Fitting a nanobody to the surface of FliW

The target is the flagellar assembly protein FliW from Micrococcales, possibly just one domain of it. The site poses a chemical problem: leucines, prolines and aromatic rings lie among charged side chains and loops with exposed backbone. A binder has to cover the greasy parts without stranding polar groups that would otherwise bond to water.

Target sequence: MISSIHFLESLPGLSPATDFDLTSLDDAGLLFSLRGAQDSTRLFAIQPGPYFSEYEPTFGSEVLSALSLDGADDDRRAVLVIVTPSQPDTPATANLLAPLVVNTETGDALQVILEGASWPVRAPLVAA

Starting nanobody: EVQLVESGGGLVQAGGSLRLSCVASGISYGPSFMAWYRQPPGNERDWVATINVPVTAYADSVKGRFTVSRDNAKNTLYLQMNSLEPEDTATYYCWDIFREIWGQGTLVTVSS

Structure prediction before any mutation:
């Protein structure tokens, strides 16, 4: 399991933080914590496939090249989405519009905004 | 001040069944990411099952015998345990993954 992520560009609102420790928060590997390597910033992330079976984002060749990925089918390519934890009156949500693309061999990552797509920024994580 | 309270444990003979409950209080929208763990006497806590709605996963030792479910209206997580074996004897805990909160545990004893 990759344990560190280096964002090639800092996430919006988190500049200049680019280095995060990735930790699985469950033994099933379904929820992760991203913790800033130099500060107390903490984000949550999931692999979206198990939660959103129809979610199949595509990425441009410039994104894949920047991450040293050989193409869309590179087995080192991983996708994460940021999750906002539940609050007393709202469910947890996932940002499906702006996934994180990770090279699992190097730990390099980028957040990619899927322009032209209609994916929600706050997709609820609830029972169907 | 979210709290988790387990219940439903007790003494059961091998081959029997129990259903454990874990009630979350202090919130109206229950935790989306929950798990069951167990701690056998004299041992460390072992993972049993996870429910990250709608996804579930189980430890190999309990697959096919245990089922996790939840009732969002009651903020309650359930663990249905069938075909219990003496090796299932443990204190069972629920775990709120986001908040990193454990319940106090409920003891299950399976007699041979």
């Amino acid at each position: 399991m990759i344990s560190s992520i280096h964002f090639l560009e800092s996430l919006p609102g988190l500049s200049p933080a680019t280095d995060f420790d990735l930790t699985s928060l469950d033994d099933a590997g379904l929820l992760f914590s991203l913790r800033g390597a130099q500060d107390s910033t903490r984000l949550f992330a999931i692999q979206p496939g198990p939660y959103f079976s129809e979610y199949e984002p595509t990425f441009g060749s410039e994104v894949l090249s920047a991450l040293s990925l050989d193409g869309a089918d590179d087995d080192r390519r991983a996708v994460l989405v940021i999750v906002t934890p539940s609050q007393p009156d709202t469910p947890a949500t996932a940002n499906l519009l702006a996934p994180l693309v990770v090279n699992t061999e190097t730990g390099d990552a980028l957040q990619v905004i899927l322009e032209g797509a209609s994916w929600p920024v706050r997709a609820p994580l609830v029972a169907a | 001040e979210v709290q988790l309270v387990e219940s439903g444990g007790g003494l059961v003979q091998a081959g029997g069944s129990l259903r454990l409950s874990c009630v979350a209080s202090g919130i109206s929208y229950g935790p989306s990411f929950m798990a069951w763990y167990r701690q056998p006497p004299g041992n460390e806590r072992d993972w049993v099952a996870t429910i990250n709605v709608p996804v579930t996963a189980y430890a190999d030792s309990v697959k096919g015998r245990f089922t996790v479910s939840r009732d969002n209206a009651k903020n309650t997580l359930y663990l249905q345990m069938n075909s219990l074996e003496p090796e299932d004897t443990a204190t069972y805990y629920c775990w709120d993954i986001f908040r990193e909160i454990w319940g106090q545990g409920t003891l299950v004893t399976v007699s041979s």

All structures and binding effects here are computed, and no binder has been made or tested. Residues are numbered sequentially along each chain, without an antibody numbering scheme. Mutations are always in the binder, and each design is compared with the reference, the best design so far.

Problem: In the binder's CDR1 loop, Phe33 packs against target Leu31, Ile46, Tyr51 and Leu125. In CDR3, Phe98 meets target Leu31, Phe44, Val83, Pro85 and Ala92. Changing Phe33 to Val and Phe98 to Leu leaves predicted binding about equal. True or false?

Solution: False; the design is predicted to bind worse. It has no reliably modelled position on the target. Shrinking both rings may leave too much hydrophobic surface uncovered, though neither mutation can be blamed alone.

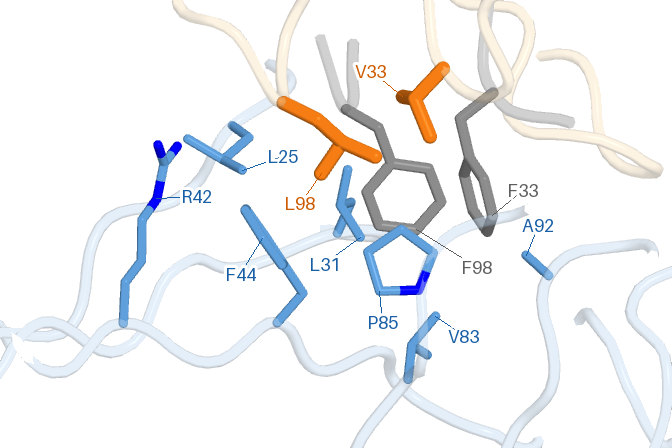
Phe33 to Val and Phe98 to Leu near target Leu31, Phe44 and Pro85, with old side chains gray, new ones orange and target residues blue. In every panel, a dashed line is a polar contact in that particular model; some don't hold up in repeat predictions, and the text doesn't count them.

Problem: In CDR2, Asn52 packs against and hydrogen-bonds to target Tyr51, which binder Pro54 only grazes. A colleague expects Asn52 to Val with Pro54 to Tyr to bind more poorly. Do the predictions agree?

Solution: No, predicted binding is stronger, and this becomes the reference. Val52 packs on target Leu30, Leu31 and Tyr51, bonding to the last through its own backbone. Tyr54 covers target Tyr51, Val126 and Ala127 and hydrogen-bonds to the Val126 backbone. Better hydrophobic coverage by the pair probably outweighs some lost CDR1 contact with target Pro88.

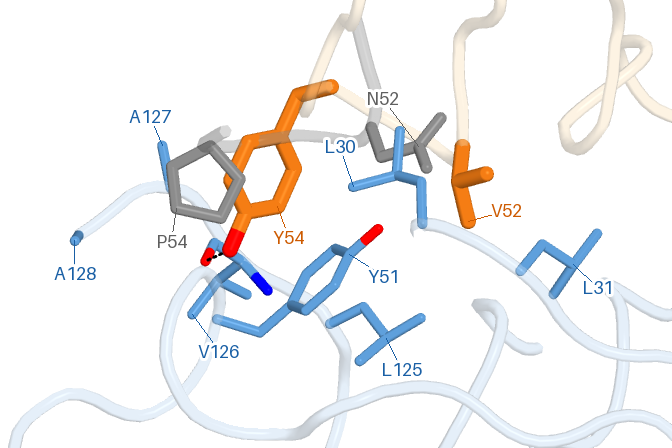
Asn52 to Val and Pro54 to Tyr near target Leu30, Leu31, Tyr51 and Val126.

Problem: Ser28 in CDR1 now just brushes target Pro88. Rate Ser28 to Leu: helps, hurts or neutral?

Solution: Neutral, as modelled, so the reference stays. Leu28 finds no lasting contact, and its extra hydrophobic surface apparently goes unused.

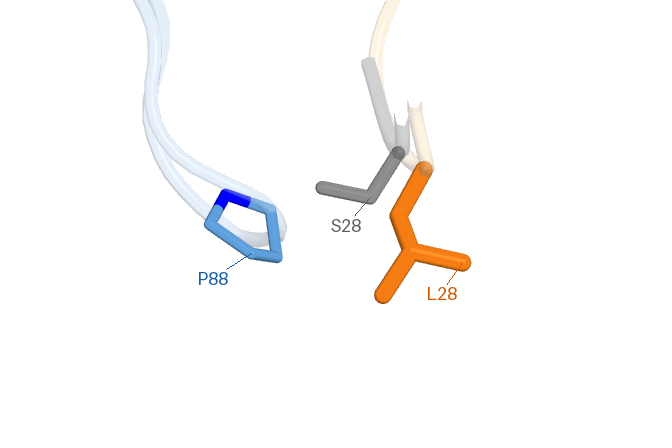
Ser28 to Leu beside target Pro88.

Problem: Ala57 in CDR2 lightly touches target Ala28 and Leu30. Is Ala57 to Asn predicted to strengthen or weaken binding?

Solution: To weaken it. Asn57 packs on target Ala28, but its amide gains no hydrogen bond. Contacts shift elsewhere, and binder Phe98 loses a backbone bond to target Arg42. A larger polar group may sit awkwardly at this nonpolar edge.

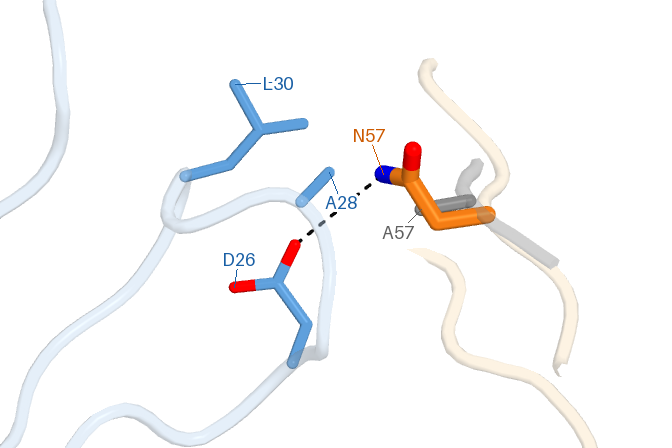
Ala57 to Asn near target Asp26, Ala28 and Leu30.

Problem: Ser32 in CDR1 makes only glancing contact with target Pro85 and Ser86. The claim is that Ser32 to Tyr binds about as well as the reference. True or false?

Solution: False; predicted binding is worse. Tyr32 holds no steady contact with the target, suggesting that the bulky ring has nowhere to settle beside this loop.

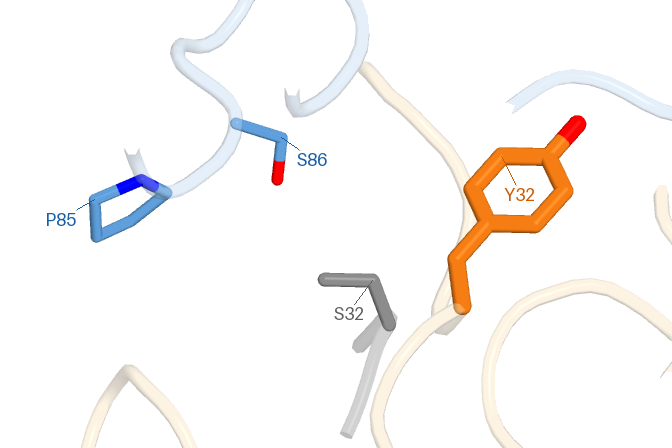
Ser32 to Tyr beside target Pro85 and Ser86.

Problem: Starting from that same lightly engaged serine, would Ser32 to Asp bind more poorly, as a colleague thinks?

Solution: No, it is predicted to bind more strongly and becomes the reference. Asp32 packs on target Pro85 and Ser86 and hydrogen-bonds to both the backbone and side chain of Ser86. A short carboxylate seems well placed to accept bonds that serine missed.

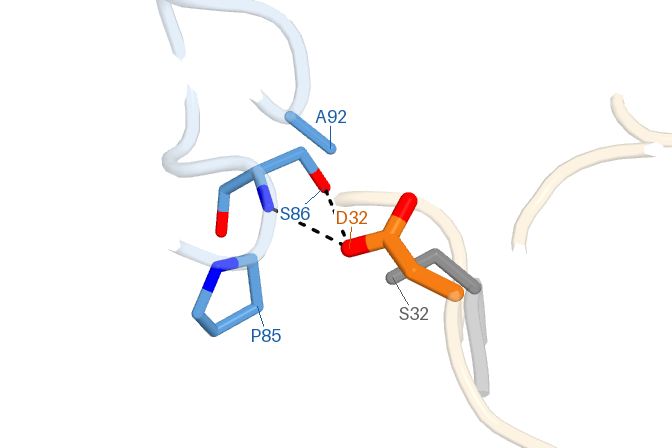
Ser32 to Asp near target Pro85, Ser86 and Ala92.

Problem: Tyr29 in CDR1 lies along target Ser86, Gln87 and Pro88. Binder Val52 covers target Leu30, Leu31 and Tyr51, while Ile97 in CDR3 meets target Leu25 and Leu31. Taken together, do Tyr29 to Gln, Val52 to Ile and Ile97 to Leu help, hurt or do neither?

Solution: Neither, by prediction, and none is kept. Gln29 touches target Gln87 and bonds to the Ser86 backbone, Ile52 keeps valine's partners, and Leu97 adds target Asp26. The hydrophobic swaps are conservative, which may explain the tie, although opposing effects could cancel.

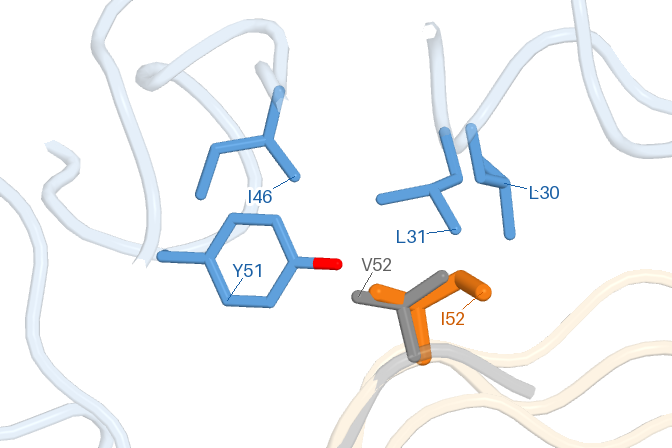
Val52 to Ile among target Leu30, Leu31, Ile46 and Tyr51.

Problem: Val55 in CDR2 packs against target Leu30, Pro50 and Tyr51. Binder Phe98 rests on target Phe44 and Pro85, its backbone bonded to Arg42. Is Val55 to Pro with Phe98 to Ile predicted to strengthen or weaken binding?

Solution: To weaken it greatly. Ile98 keeps the old partners, but Pro55 retains only target Tyr51, and neighboring binder Tyr54 loses its bond to the target Val126 backbone. Proline's constrained backbone may distort CDR2, though isoleucine could share the blame.

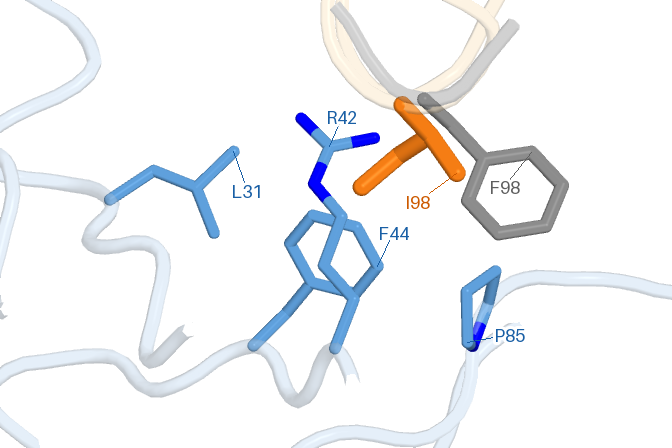
Phe98 to Ile near target Leu31, Arg42, Phe44 and Pro85.

Problem: In the current reference, binder Ala57 touches target Asp26 and Leu30, and binder Ile97 touches target Leu25 and Leu31. Ala57 to Asn with Ile97 to Leu leaves binding about equal. True or false?

Solution: True, as predicted, and the reference stands. Asn57 moves onto target Ala28, while Leu97 again adds Asp26. Leucine may offset the cost asparagine showed earlier, but the reference has also changed since then.

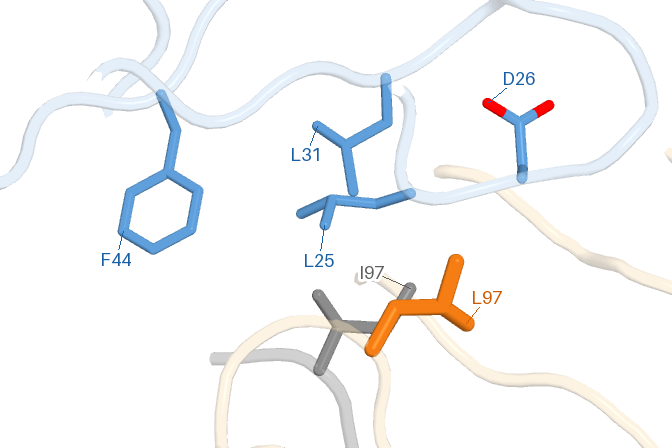
Ile97 to Leu near target Leu25, Asp26, Leu31 and Phe44.

Problem: Binder Phe33 now packs on target Leu31, Phe44, Val83 and Pro85, with binder Ile97 and Phe98 placed as before. A colleague expects poorer binding from Phe33 to Tyr, Ile97 to Leu and Phe98 to Leu. Is that the prediction?

Solution: No, predicted binding improves, and all three enter the reference. Tyr33 keeps only target Pro85 of its old partners but hydrogen-bonds to the backbone and side chain of Ser86, whose backbone bond to binder Asp32 disappears. Leu97 adds target Asp26, Leu98 preserves phenylalanine's contacts, and framework Tyr37 gains a bond to target Asp27. The new hydroxyl is a plausible contributor, but the credit belongs to the set.

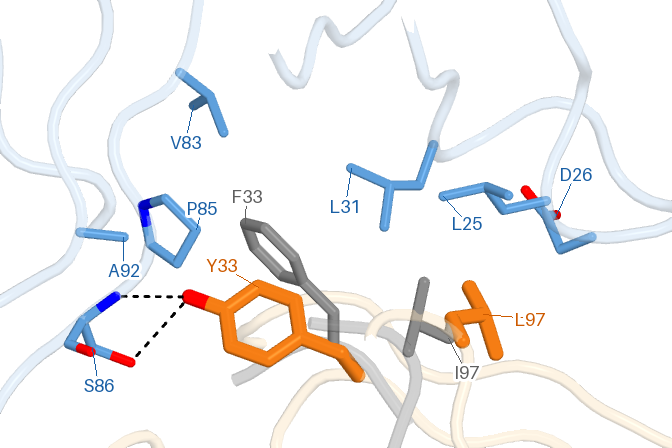
Phe33 to Tyr and Ile97 to Leu near target Leu25, Leu31, Pro85 and Ser86.

Problem: Binder Tyr54 packs on target Tyr51, Leu125, Val126 and Ala127, bonding to the backbones of Tyr51 and Val126. How would you rate the reversion Tyr54 to Pro: helpful, harmful or neutral?

Solution: Neutral in the predictions, so tyrosine stays. Pro54 gives up those bonds but still packs on target Leu125, Val126 and Ala127. The bonds thus look dispensable, hinting that Val52 mattered in the earlier paired gain.

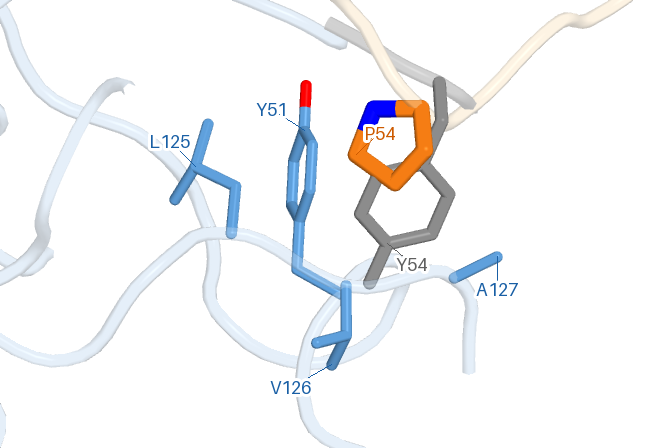
Tyr54 to Pro near target Tyr51, Leu125, Val126 and Ala127.

Problem: Binder Leu97 sits against target Leu25, Asp26 and Leu31. Is Leu97 to Phe predicted to strengthen or weaken binding?

Solution: Neither; it stays about the same, and leucine remains. Phe97 has the same partners, so this patch appears to accept either hydrophobic shape. Meanwhile, binder Tyr33 loses its bonds to target Ser86, and binder Asp32 regains a bond to that residue's backbone.

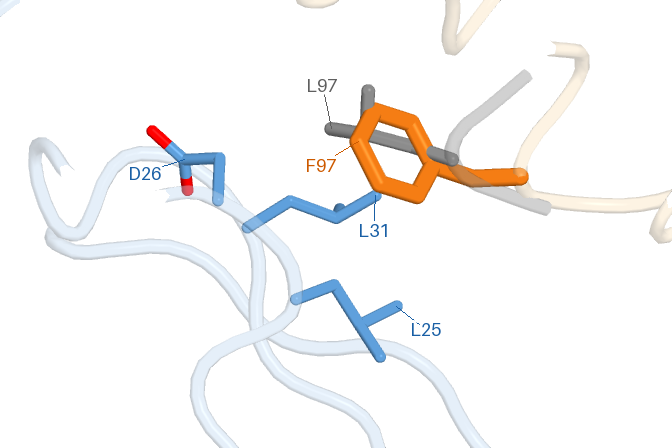
Leu97 to Phe near target Leu25, Asp26 and Leu31.

Problem: Binder Ser28 now hydrogen-bonds to target Gln87 and packs on Pro88, while binder Ala57 skims target Ala28 and Leu30. Ser28 to Leu with Ala57 to Asn matches the reference. True or false?

Solution: False; the pair is predicted to bind worse. Leu28 loses the hydrogen bond and hardly reaches the loop, Asn57 packs on target Ala28, and CDR3 loses some contact with target Leu25. Either mutation could be responsible, since serine now has a bond to lose and asparagine has hurt before.

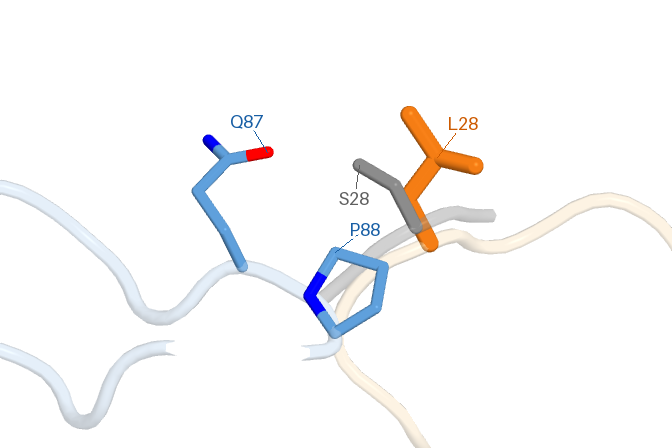
Ser28 to Leu beside target Gln87 and Pro88.

Problem: Binder Tyr29 is now left with just a hydrogen bond from its backbone to target Ser86. Is a colleague right to expect poorer binding from Tyr29 to Glu?

Solution: No, predicted binding is stronger, and this becomes the reference. Glu29 packs on target Ser86 without forming a salt bridge. Replacing an idle ring with a water-friendly side chain might help, but the contacts do not explain the gain.

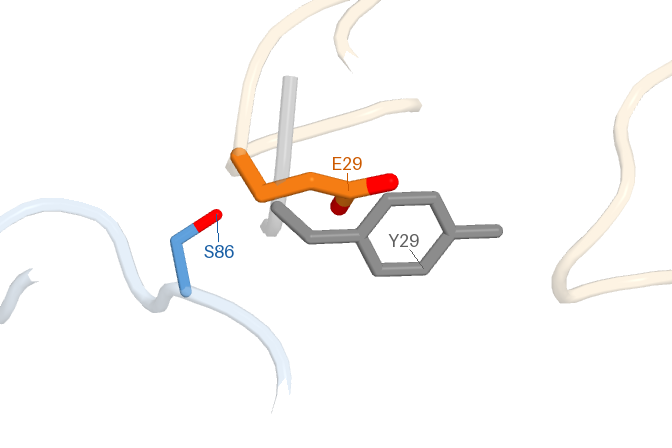
Tyr29 to Glu beside target Ser86.

Problem: Binder Tyr54 still spans target Tyr51 and the stretch from Leu125 to Ala127. Does Tyr54 to Trp help, hurt or make no difference?

Solution: It hurts predicted binding. Trp54 reaches target Leu31 and Ala92 but loses Ala127 and the backbone bonds, while binder Val52 loses target Leu31. Proline gave up those bonds and that contact without penalty, so the likelier trouble is accommodating the larger ring.

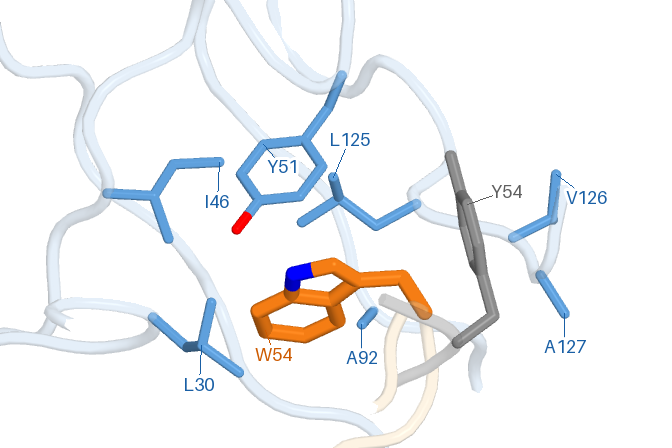
Tyr54 to Trp near target Tyr51, Ala92, Leu125 and Val126.

Problem: Binder Ser28 packs on target Pro88, binder Ala57 grazes target Ala28 and Leu30, and binder Leu97 covers target Leu25, Asp26 and Leu31. Are Ser28 to Asp, Ala57 to Thr and Leu97 to Pro together predicted to strengthen or weaken binding?

Solution: To weaken it sharply. Asp28 scarcely meets target Pro88, while Thr57 packs on Ala28 and Leu30. Pro97 gains a backbone bond to target Arg42 but abandons Asp26 and Leu31, and binder Tyr33 and Tyr37 lose their hydrogen bonds. Proline may reshape CDR3, though its effect is not isolated.

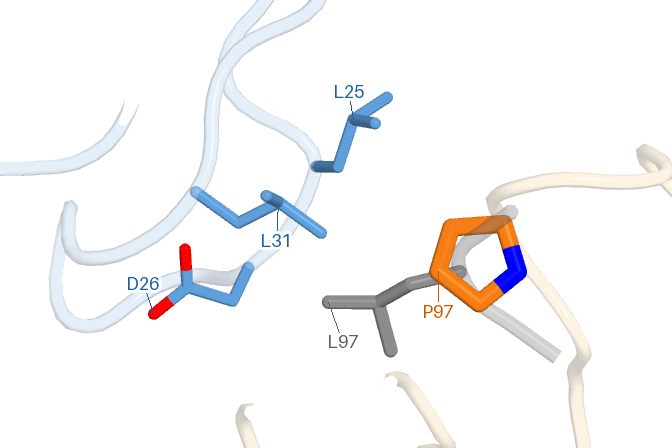
Leu97 to Pro near target Leu25, Asp26 and Leu31.

The best design overall is the reference established by Tyr29 to Glu, which also carries Asp32, Tyr33, Val52, Tyr54, Leu97 and Leu98. Its interface is confidently modelled, and it is predicted to bind far better than the start.

Final nanobody: EVQLVESGGGLVQAGGSLRLSCVASGISEGPDYMAWYRQPPGNERDWVATIVVYVTAYADSVKGRFTVSRDNAKNTLYLQMNSLEPEDTATYYCWDLLREIWGQGTLVTVSS

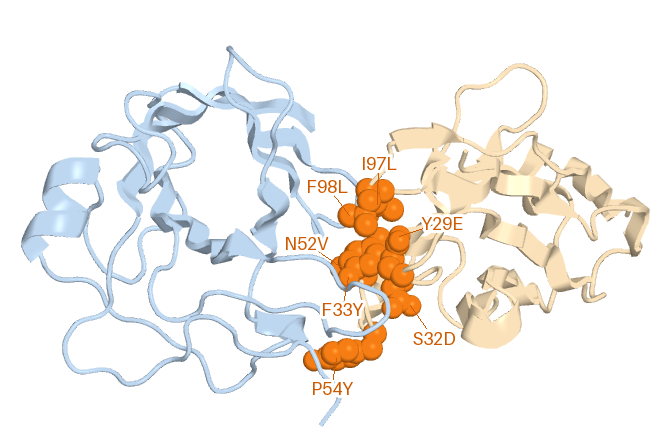
The final complex, with the target pale blue, the binder pale orange and side chains that differ from the start as orange spheres.

For this target, the predictions favor a hydrophobic center of moderate bulk. Binder Val52 and Val55 cover target Leu30 and Tyr51, while Leu97 and Leu98 cover target Leu25, Leu31, Phe44 and Pro85. Position 97 also accepts phenylalanine, and position 54 takes tyrosine or proline against target Leu125 to Ala127.

Around that center they favor polar partners. Binder Tyr33 bonds to target Ser86, and acidic residues at nearby positions 29 and 32 each help, although Asp32 has no steady contact in the final model. Binder Tyr37 and Thr50 bond to target Asp27 and Asp26, and binder Glu100 forms salt bridges with target Arg35 and Arg42, though these positions were never varied.

The predictions argue against tyrosine at binder position 32, tryptophan at 54 and asparagine at 57. Proline at 55 or 97, and shrinking the rings at 33 and 98 together, also look risky, with the caveat that this evidence comes from combined mutations.